The target was a spore coat protein from Clostridia, or possibly one domain of it.

Target sequence: MANQKQQIAVKNLLSLNDILGAEKLCYEKLEAYIEQAKDKELIALLTDLKQSAQAHYGAVYNYLKSHQQ

Its binding site was mostly helical, with a row of glutamates alongside tyrosines, glutamines and lysines. The binder was an antibody Fv.

Starting design: VH: QVQLVESGGGVVQPGRSLRLSCAASGFTFSDYSMHWVRQAPGKGLEWVAVMRYDNLFEDYVDSVKGRFTISRDNSKNTLYLQMNRLRAEDTAVYYCARRKRRTAWDENPSKHYGLDVWGQGTTVTVSS VL: DIQMTQSPSSLSASVGDRVTITCRASQGIVFQLGWYQQKPGKAPKRLIYADDNLESGVPSRFSGSGSGTEFTLTISSVQPEDFVTYYCLQSNSYPYTFGGGTKVEIK

Nothing was tested at the bench: all structures and effects on binding came from computation. H: and L: mark the antibody's heavy and light chains, each numbered sequentially, and residues without a prefix belong to the target.

At the outset, the heavy chain's CDR-H2 and CDR-H3 loops met Tyr27, Glu28, Glu31 and Glu35, while the light chain reached Lys24, Tyr27, Lys50, Gln54, Tyr57 and Tyr61. Each step was made on the current lead, initially the starting design, and compared with it.

## Step 1: CDR-L3

The first substitution was L:Asn92 to Lys. The asparagine had hydrogen-bonded to Gln54 and, through its backbone, to Lys50.

The change was predicted to be deleterious and was dropped. No reliable binding pose emerged, perhaps because a long, positive side chain fitted poorly beside Lys50.

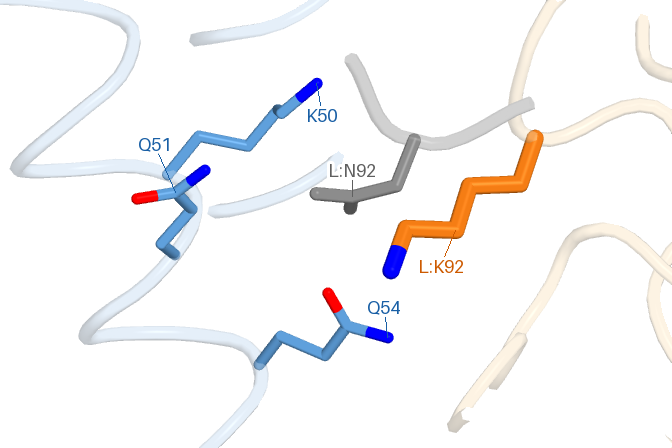
L:Asn92 to Lys near Lys50, Gln51 and Gln54, with the old side chain gray, the new one orange and target residues blue. Dashes in these pictures mark polar contacts in a single prediction; some don't hold up in repeat predictions, and the text doesn't count them.

## Step 2: Both chains

This step combined H:Phe57 to Glu, H:Arg102 to Leu and L:Asn92 to Asp. H:Phe57 had no stable contact, H:Arg102 packed and formed salt bridges with Glu31 and Glu35, and L:Asn92 bonded to Lys50 and Gln54.

The set was predicted to be neutral, so the lead stood. The leucine retained packing on Glu31 and bonded to Glu35 through its backbone, the aspartate kept only Gln54, and H:Glu57 stayed free. The salt bridges from H:102 therefore seemed dispensable.

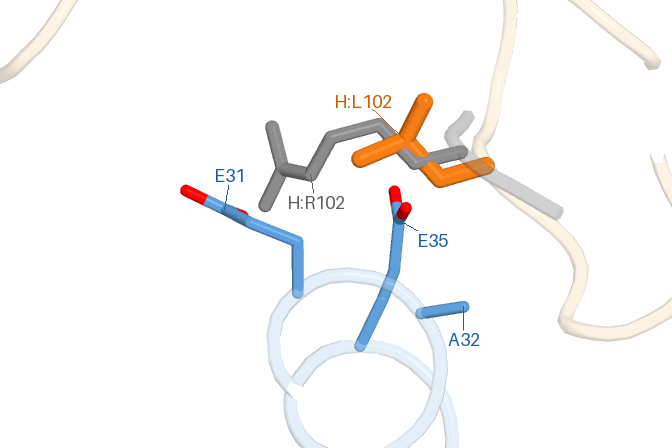
H:Arg102 to Leu near Glu31, Ala32 and Glu35.

## Step 3: CDR-H3 and CDR-L1

Next came H:Arg101 to Phe, H:Arg102 to Phe and L:Phe31 to Met. H:Arg101 grazed Glu35, H:Arg102 paired with Glu31 and Glu35, and L:Phe31 lay against Lys24, Tyr27 and Tyr57.

Predicted to be deleterious, the variant was discarded. It had no dependable pose; bulky rings may have suited the acidic patch poorly, but no substitution was isolated.

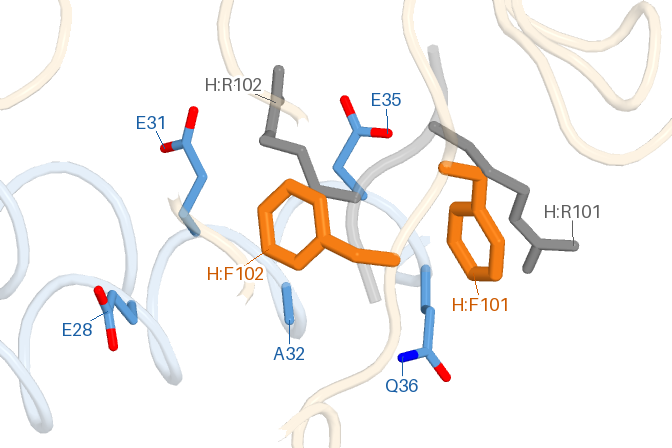
H:Arg101 and H:Arg102 to Phe near Glu28, Glu31 and Glu35.

## Step 4: CDR-L3

The sole substitution was L:Ser93 to Leu, at a position with no lasting target contact.

It was predicted to be beneficial and gave a new lead. The leucine brushed Thr47, Lys50 and Gln51, probably covering nonpolar parts of their side chains that serine could not reach. L:Asn92 also gained a hydrogen bond to Lys50, and H:Arg52 packed on Glu35.

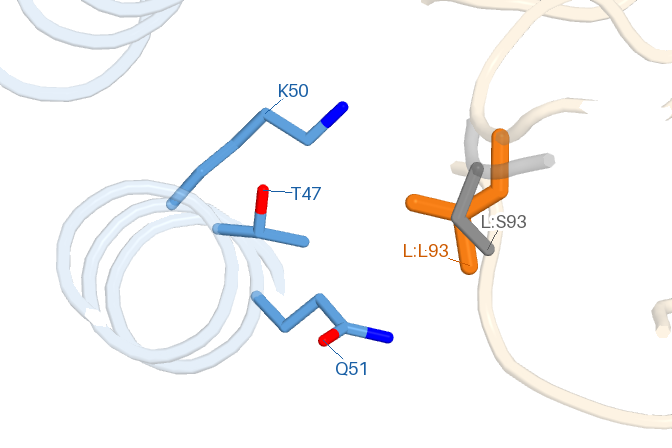
L:Ser93 to Leu near Thr47, Lys50 and Gln51.

## Step 5: Three loops

The substitutions were H:Arg99 to Pro, L:Ile29 to Arg and L:Leu93 to Arg. The old residues lightly touched Glu31, Gln54 and the patch around Gln51, respectively.

The prediction was strongly deleterious, with no credible pose, and the lead was retained. Proline may have distorted CDR-H3, or L:Arg93 may have been repelled by Lys50.

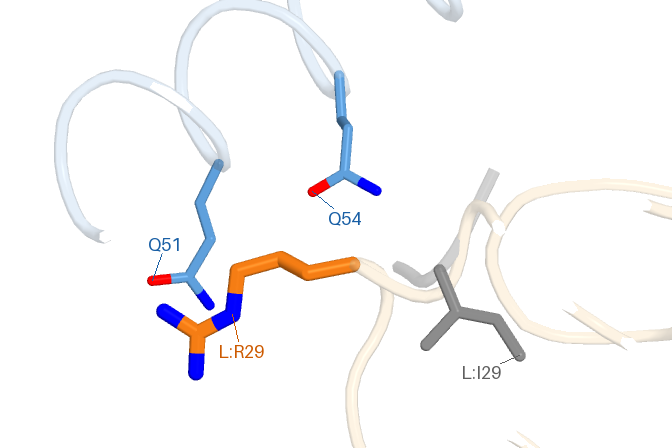
L:Ile29 to Arg near Gln51 and Gln54, with the variant laid onto the earlier pose.

## Step 6: Around Glu35

H:Ser33 to Asp and H:Tyr53 to Leu accompanied L:Ile29 to Val. The serine skimmed Glu35, the tyrosine packed against it, and the isoleucine grazed Gln54.

This combination was predicted to be deleterious and was set aside. Both heavy-chain positions lost contact, although H:Arg101 engaged Glu35 and the valine still grazed Gln54. Removing a ring and adding negative charge beside Glu35 were plausible causes.

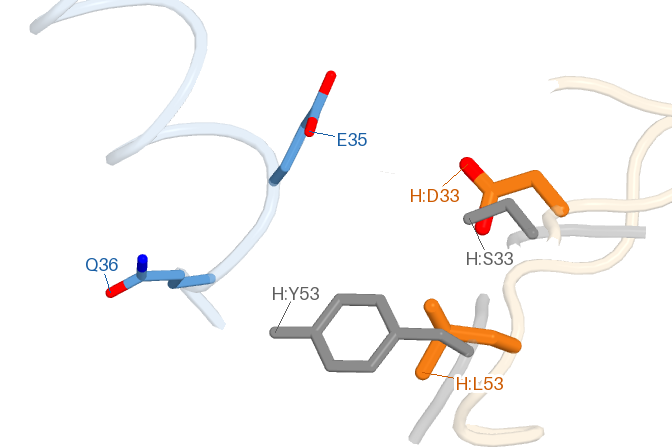
H:Tyr53 to Leu and H:Ser33 to Asp near Glu35 and Gln36.

## Step 7: An arginine and two rings

This variant carried H:Arg52 to Lys, H:Tyr113 to Arg and L:Phe31 to Leu. H:Arg52 bonded to the backbone of Glu35 and Ala37, and both rings packed on Tyr27, with L:Phe31 also meeting Lys24 and Tyr57.

The effect was predicted to be strongly deleterious, and none was kept. No pose could be assigned with confidence. Lysine cannot reproduce arginine's spread of hydrogen bonds, and Tyr27 was deprived of aromatic partners; either might have mattered.

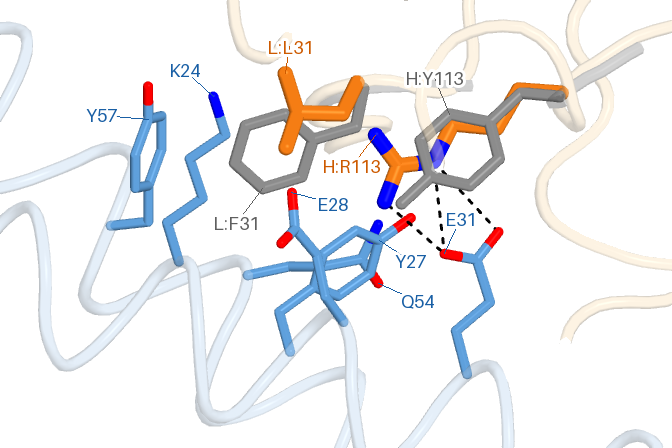
L:Phe31 to Leu and H:Tyr113 to Arg near Lys24, Tyr27 and Tyr57.

## Step 8: Across the interface

H:Arg102 to Asn, L:Phe31 to Met and L:Asn92 to Gln were made together. The old residues engaged, in turn, the Glu31 and Glu35 pair, the Lys24 and tyrosine patch, and Lys50 with Gln54.

The variant was rejected, its predicted effect being strongly deleterious. Its pose was uncertain, so the contacts offered no explanation.

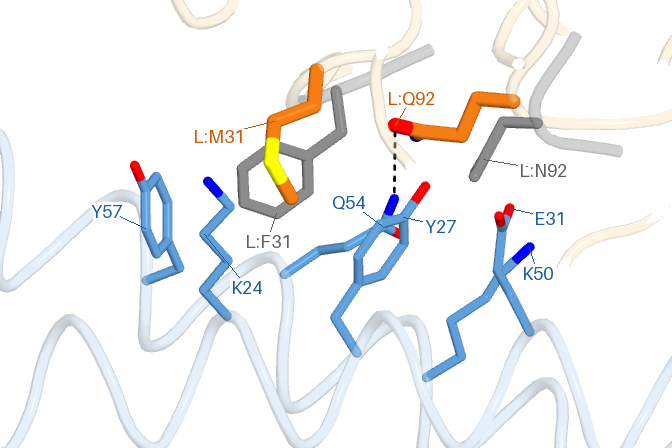
L:Asn92 to Gln and L:Phe31 to Met near Tyr27, Lys50, Gln54 and Tyr57.

## Step 9: Around Tyr27

The substitutions were H:His112 to Ser, L:Gln32 to Arg and L:Asn92 to Ser. The histidine had no steady partner, the glutamine hydrogen-bonded to Tyr27, and the asparagine to Lys50 and Gln54.

Together they were predicted to be beneficial, and the variant became the lead. In a shifted pose, L:Arg32 packed on Tyr27 and formed salt bridges with Glu28 and Glu31, L:Ser92 bonded to Tyr27 and Gln54, and H:Ser112 remained free. Arginine's flat, positive end plausibly suited a ring bordered by acids, though its contribution was not isolated.

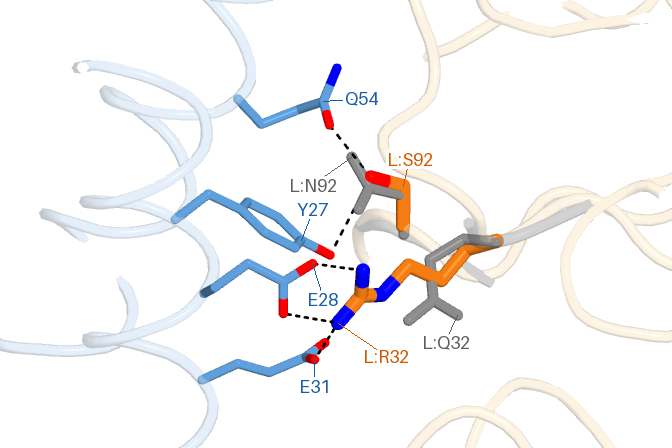
L:Asn92 to Ser and L:Gln32 to Arg near Tyr27, Glu28, Glu31 and Gln54, with the old binder laid onto the new pose.

## Step 10: Three loops

H:Leu56 to His, H:Arg102 to Met and L:Ile29 to Val followed. The leucine packed on Lys38 and Lys40, and the isoleucine grazed Tyr57. H:Arg102 now paired with Glu28 and Glu31 and rested on Ala32 and Glu35.

A beneficial effect was predicted, and all were carried forward. The pose moved again: the histidine lay on Lys38, the valine brushed Gln54, and the methionine packed on Glu31 and Glu35, keeping the backbone bond to Glu35. With L:Arg32 supplying charge nearby, a flexible nonpolar chain may have sufficed at H:102.

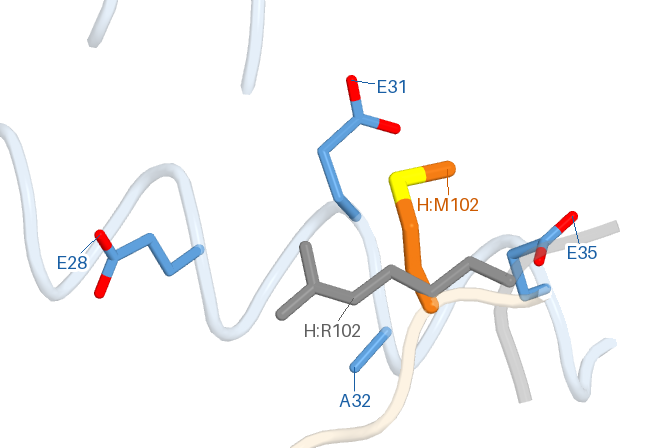
H:Arg102 to Met near Glu28, Glu31, Ala32 and Glu35.

## Step 11: CDR-H3 and CDR-L1

This step made H:Met102 to His, H:Trp105 to Asp and L:Val29 to Tyr. The methionine covered Glu31 and Glu35, while the tryptophan grazed Lys29 and the valine Gln54.

The set was predicted to be deleterious and was not adopted. The histidine preserved the methionine's contacts, the aspartate made none, and the tyrosine reached Gln54 and Gly58. However, the pose shifted, parting H:Pro109 from Glu28 and H:Tyr113 from Tyr27, which probably outweighed the gains.

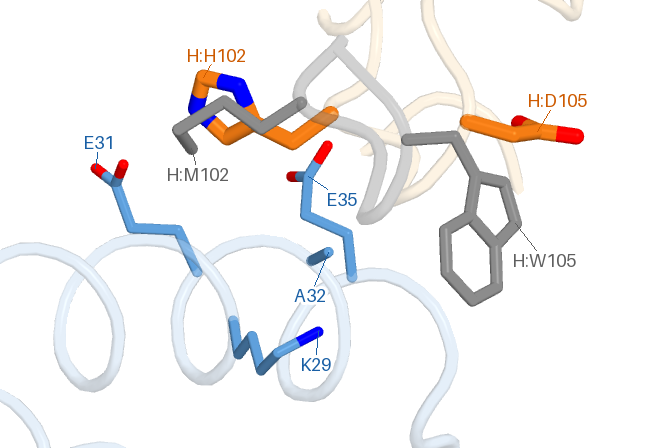
H:Met102 to His and H:Trp105 to Asp near Lys29, Glu31 and Glu35.

## Step 12: Three loops

The changes were H:His56 to Asn, H:Thr103 to Val and L:Phe31 to Trp. The histidine rested on Lys38, the threonine skimmed Ala32, and the phenylalanine packed on Lys24, Tyr27, Gln54 and Tyr57.

Their predicted effect was strongly deleterious, leaving the lead unchanged. The new residues kept these contacts except Gln54, but H:Pro109 and H:Tyr113 again lost their packing. The larger tryptophan may have displaced CDR-H3 from the Tyr27 region.

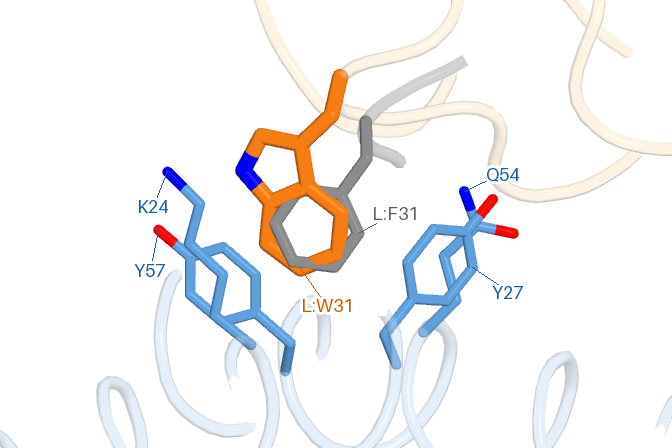
L:Phe31 to Trp near Lys24, Tyr27, Gln54 and Tyr57.

## Step 13: The heavy chain

H:Phe57 to Ile was combined with H:Trp105 to Glu and H:Asn108 to Glu. The phenylalanine by now packed on Ile43, the tryptophan grazed Lys29, and the asparagine had no stable contact.

The variant was predicted to be beneficial and took over as lead. The isoleucine still packed on Ile43, and neither glutamate steadily touched the target. The contacts did not explain the gain.

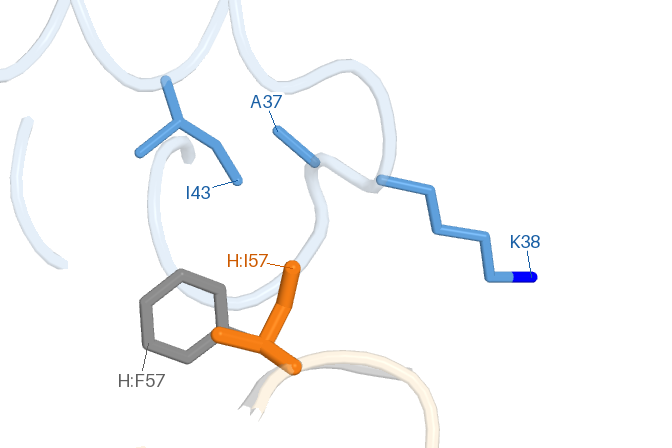
H:Phe57 to Ile near Ala37, Lys38 and Ile43.

## Step 14: Both chains

Here the substitutions were H:Arg52 to Tyr, H:Ala104 to Val and L:Ser92 to Arg. The arginine bonded to the backbone of Ile34, Glu35 and Ala37, the alanine grazed Ala32, and the serine bonded to Lys50 and Gln54.

The predicted outcome was strongly deleterious, and the variant, lacking a trustworthy pose, was dropped. Tyrosine probably could not replace arginine's backbone bonds, and a long cation at L:92 recalled step 1.

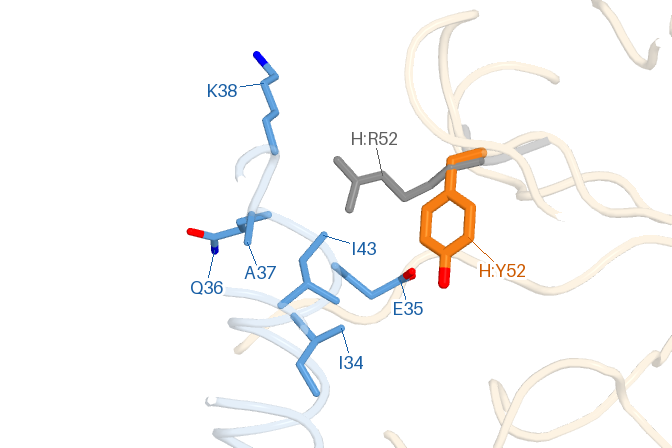
H:Arg52 to Tyr near Ile34, Glu35 and Ala37, with the variant laid onto the earlier pose.

## Step 15: The light chain

L:Arg32 to Gln, L:Ser92 to Asp and L:Leu93 to His were introduced. The arginine engaged Tyr27 and Glu31, the serine Lys50 and Gln54, and the leucine Gln51.

These were predicted to be strongly deleterious, so the lead held. The aspartate paired with Lys50 and the histidine bonded to Gln51, but the glutamine kept only a hydrogen bond to Tyr27. Removing a positive charge while placing a negative one near Glu31 probably cost more than the new bonds supplied.

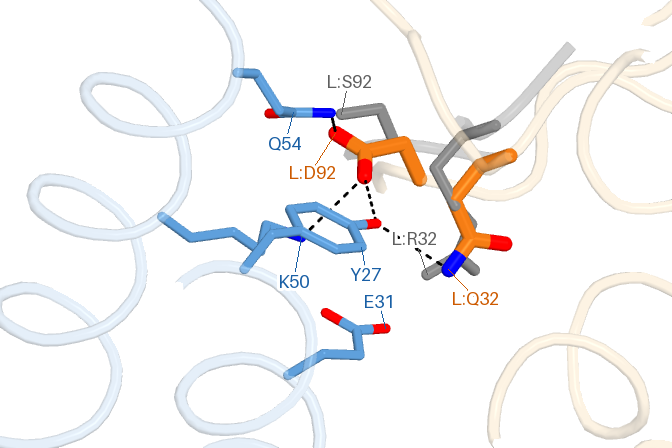
L:Ser92 to Asp and L:Arg32 to Gln near Tyr27, Glu31, Lys50 and Gln54.

## Step 16: CDR-H2 and CDR-L1

This variant had H:Ile57 to Met, L:Val30 to Ala and L:Phe31 to Leu. The isoleucine packed on Ile43, and both light-chain residues on Gln54 and Tyr57, with the phenylalanine also covering Lys24 and Tyr27.

The changes were predicted to be neutral and were not retained. The methionine lost Ile43 and the alanine lost Tyr57, while the leucine kept Lys24, Tyr27 and Tyr57. A ring at L:31 thus appeared unnecessary here, suggesting that the other substitutions mattered more in step 7.

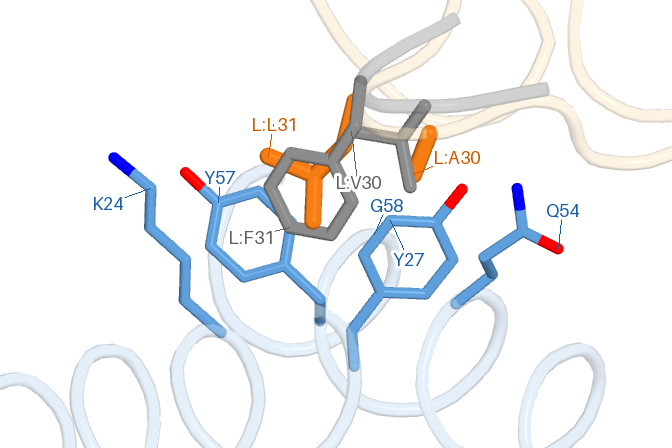
L:Phe31 to Leu and L:Val30 to Ala near Lys24, Tyr27, Gln54 and Tyr57.

## The resulting design

The best design was the lead from step 13, which also carried the substitutions of steps 4, 9 and 10. It was predicted to bind far better than the starting design, with a confidently modelled interface.

Final design: VH: QVQLVESGGGVVQPGRSLRLSCAASGFTFSDYSMHWVRQAPGKGLEWVAVMRYDNHIEDYVDSVKGRFTISRDNSKNTLYLQMNRLRAEDTAVYYCARRKRMTAEDEEPSKSYGLDVWGQGTTVTVSS VL: DIQMTQSPSSLSASVGDRVTITCRASQGVVFRLGWYQQKPGKAPKRLIYADDNLESGVPSRFSGSGSGTEFTLTISSVQPEDFVTYYCLQSSLYPYTFGGGTKVEIK

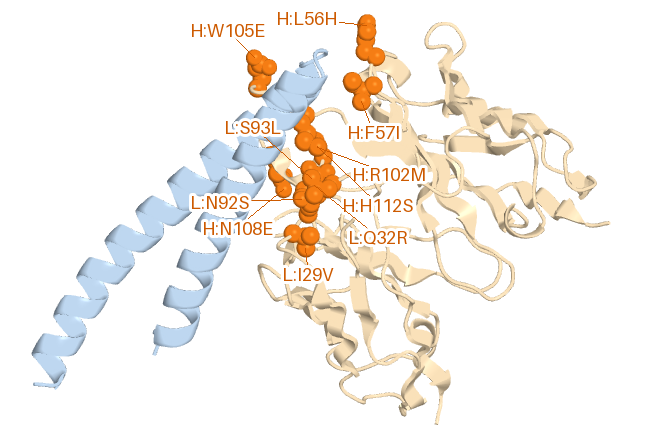
The final complex, with the target pale blue, the binder pale orange and side chains that differ from the start as orange spheres.

On the light chain, the predictions favored arginine at L:32 against Tyr27 and Glu31, and phenylalanine or leucine at L:31 against Lys24, Tyr27 and Tyr57. They also favored a short polar residue at L:92, bonding to Gln54, and leucine at L:93 beside Gln51.

On the heavy chain, they favored arginine at H:52 and tyrosine at H:53 to engage the target backbone around Glu35, with H:Tyr113 packed on Tyr27 and H:Pro109 on Glu28. H:102 did not need a charge and accepted methionine across Glu31 and Glu35.

The features to avoid were long or positive side chains at L:92, tryptophan at L:31, acids crowding Glu31 or Glu35, and changes that pulled CDR-H3 off Tyr27 and Glu28. Only the substitutions L:Asn92 to Lys and L:Ser93 to Leu were tested alone, so the other preferences remained inferences from combined changes.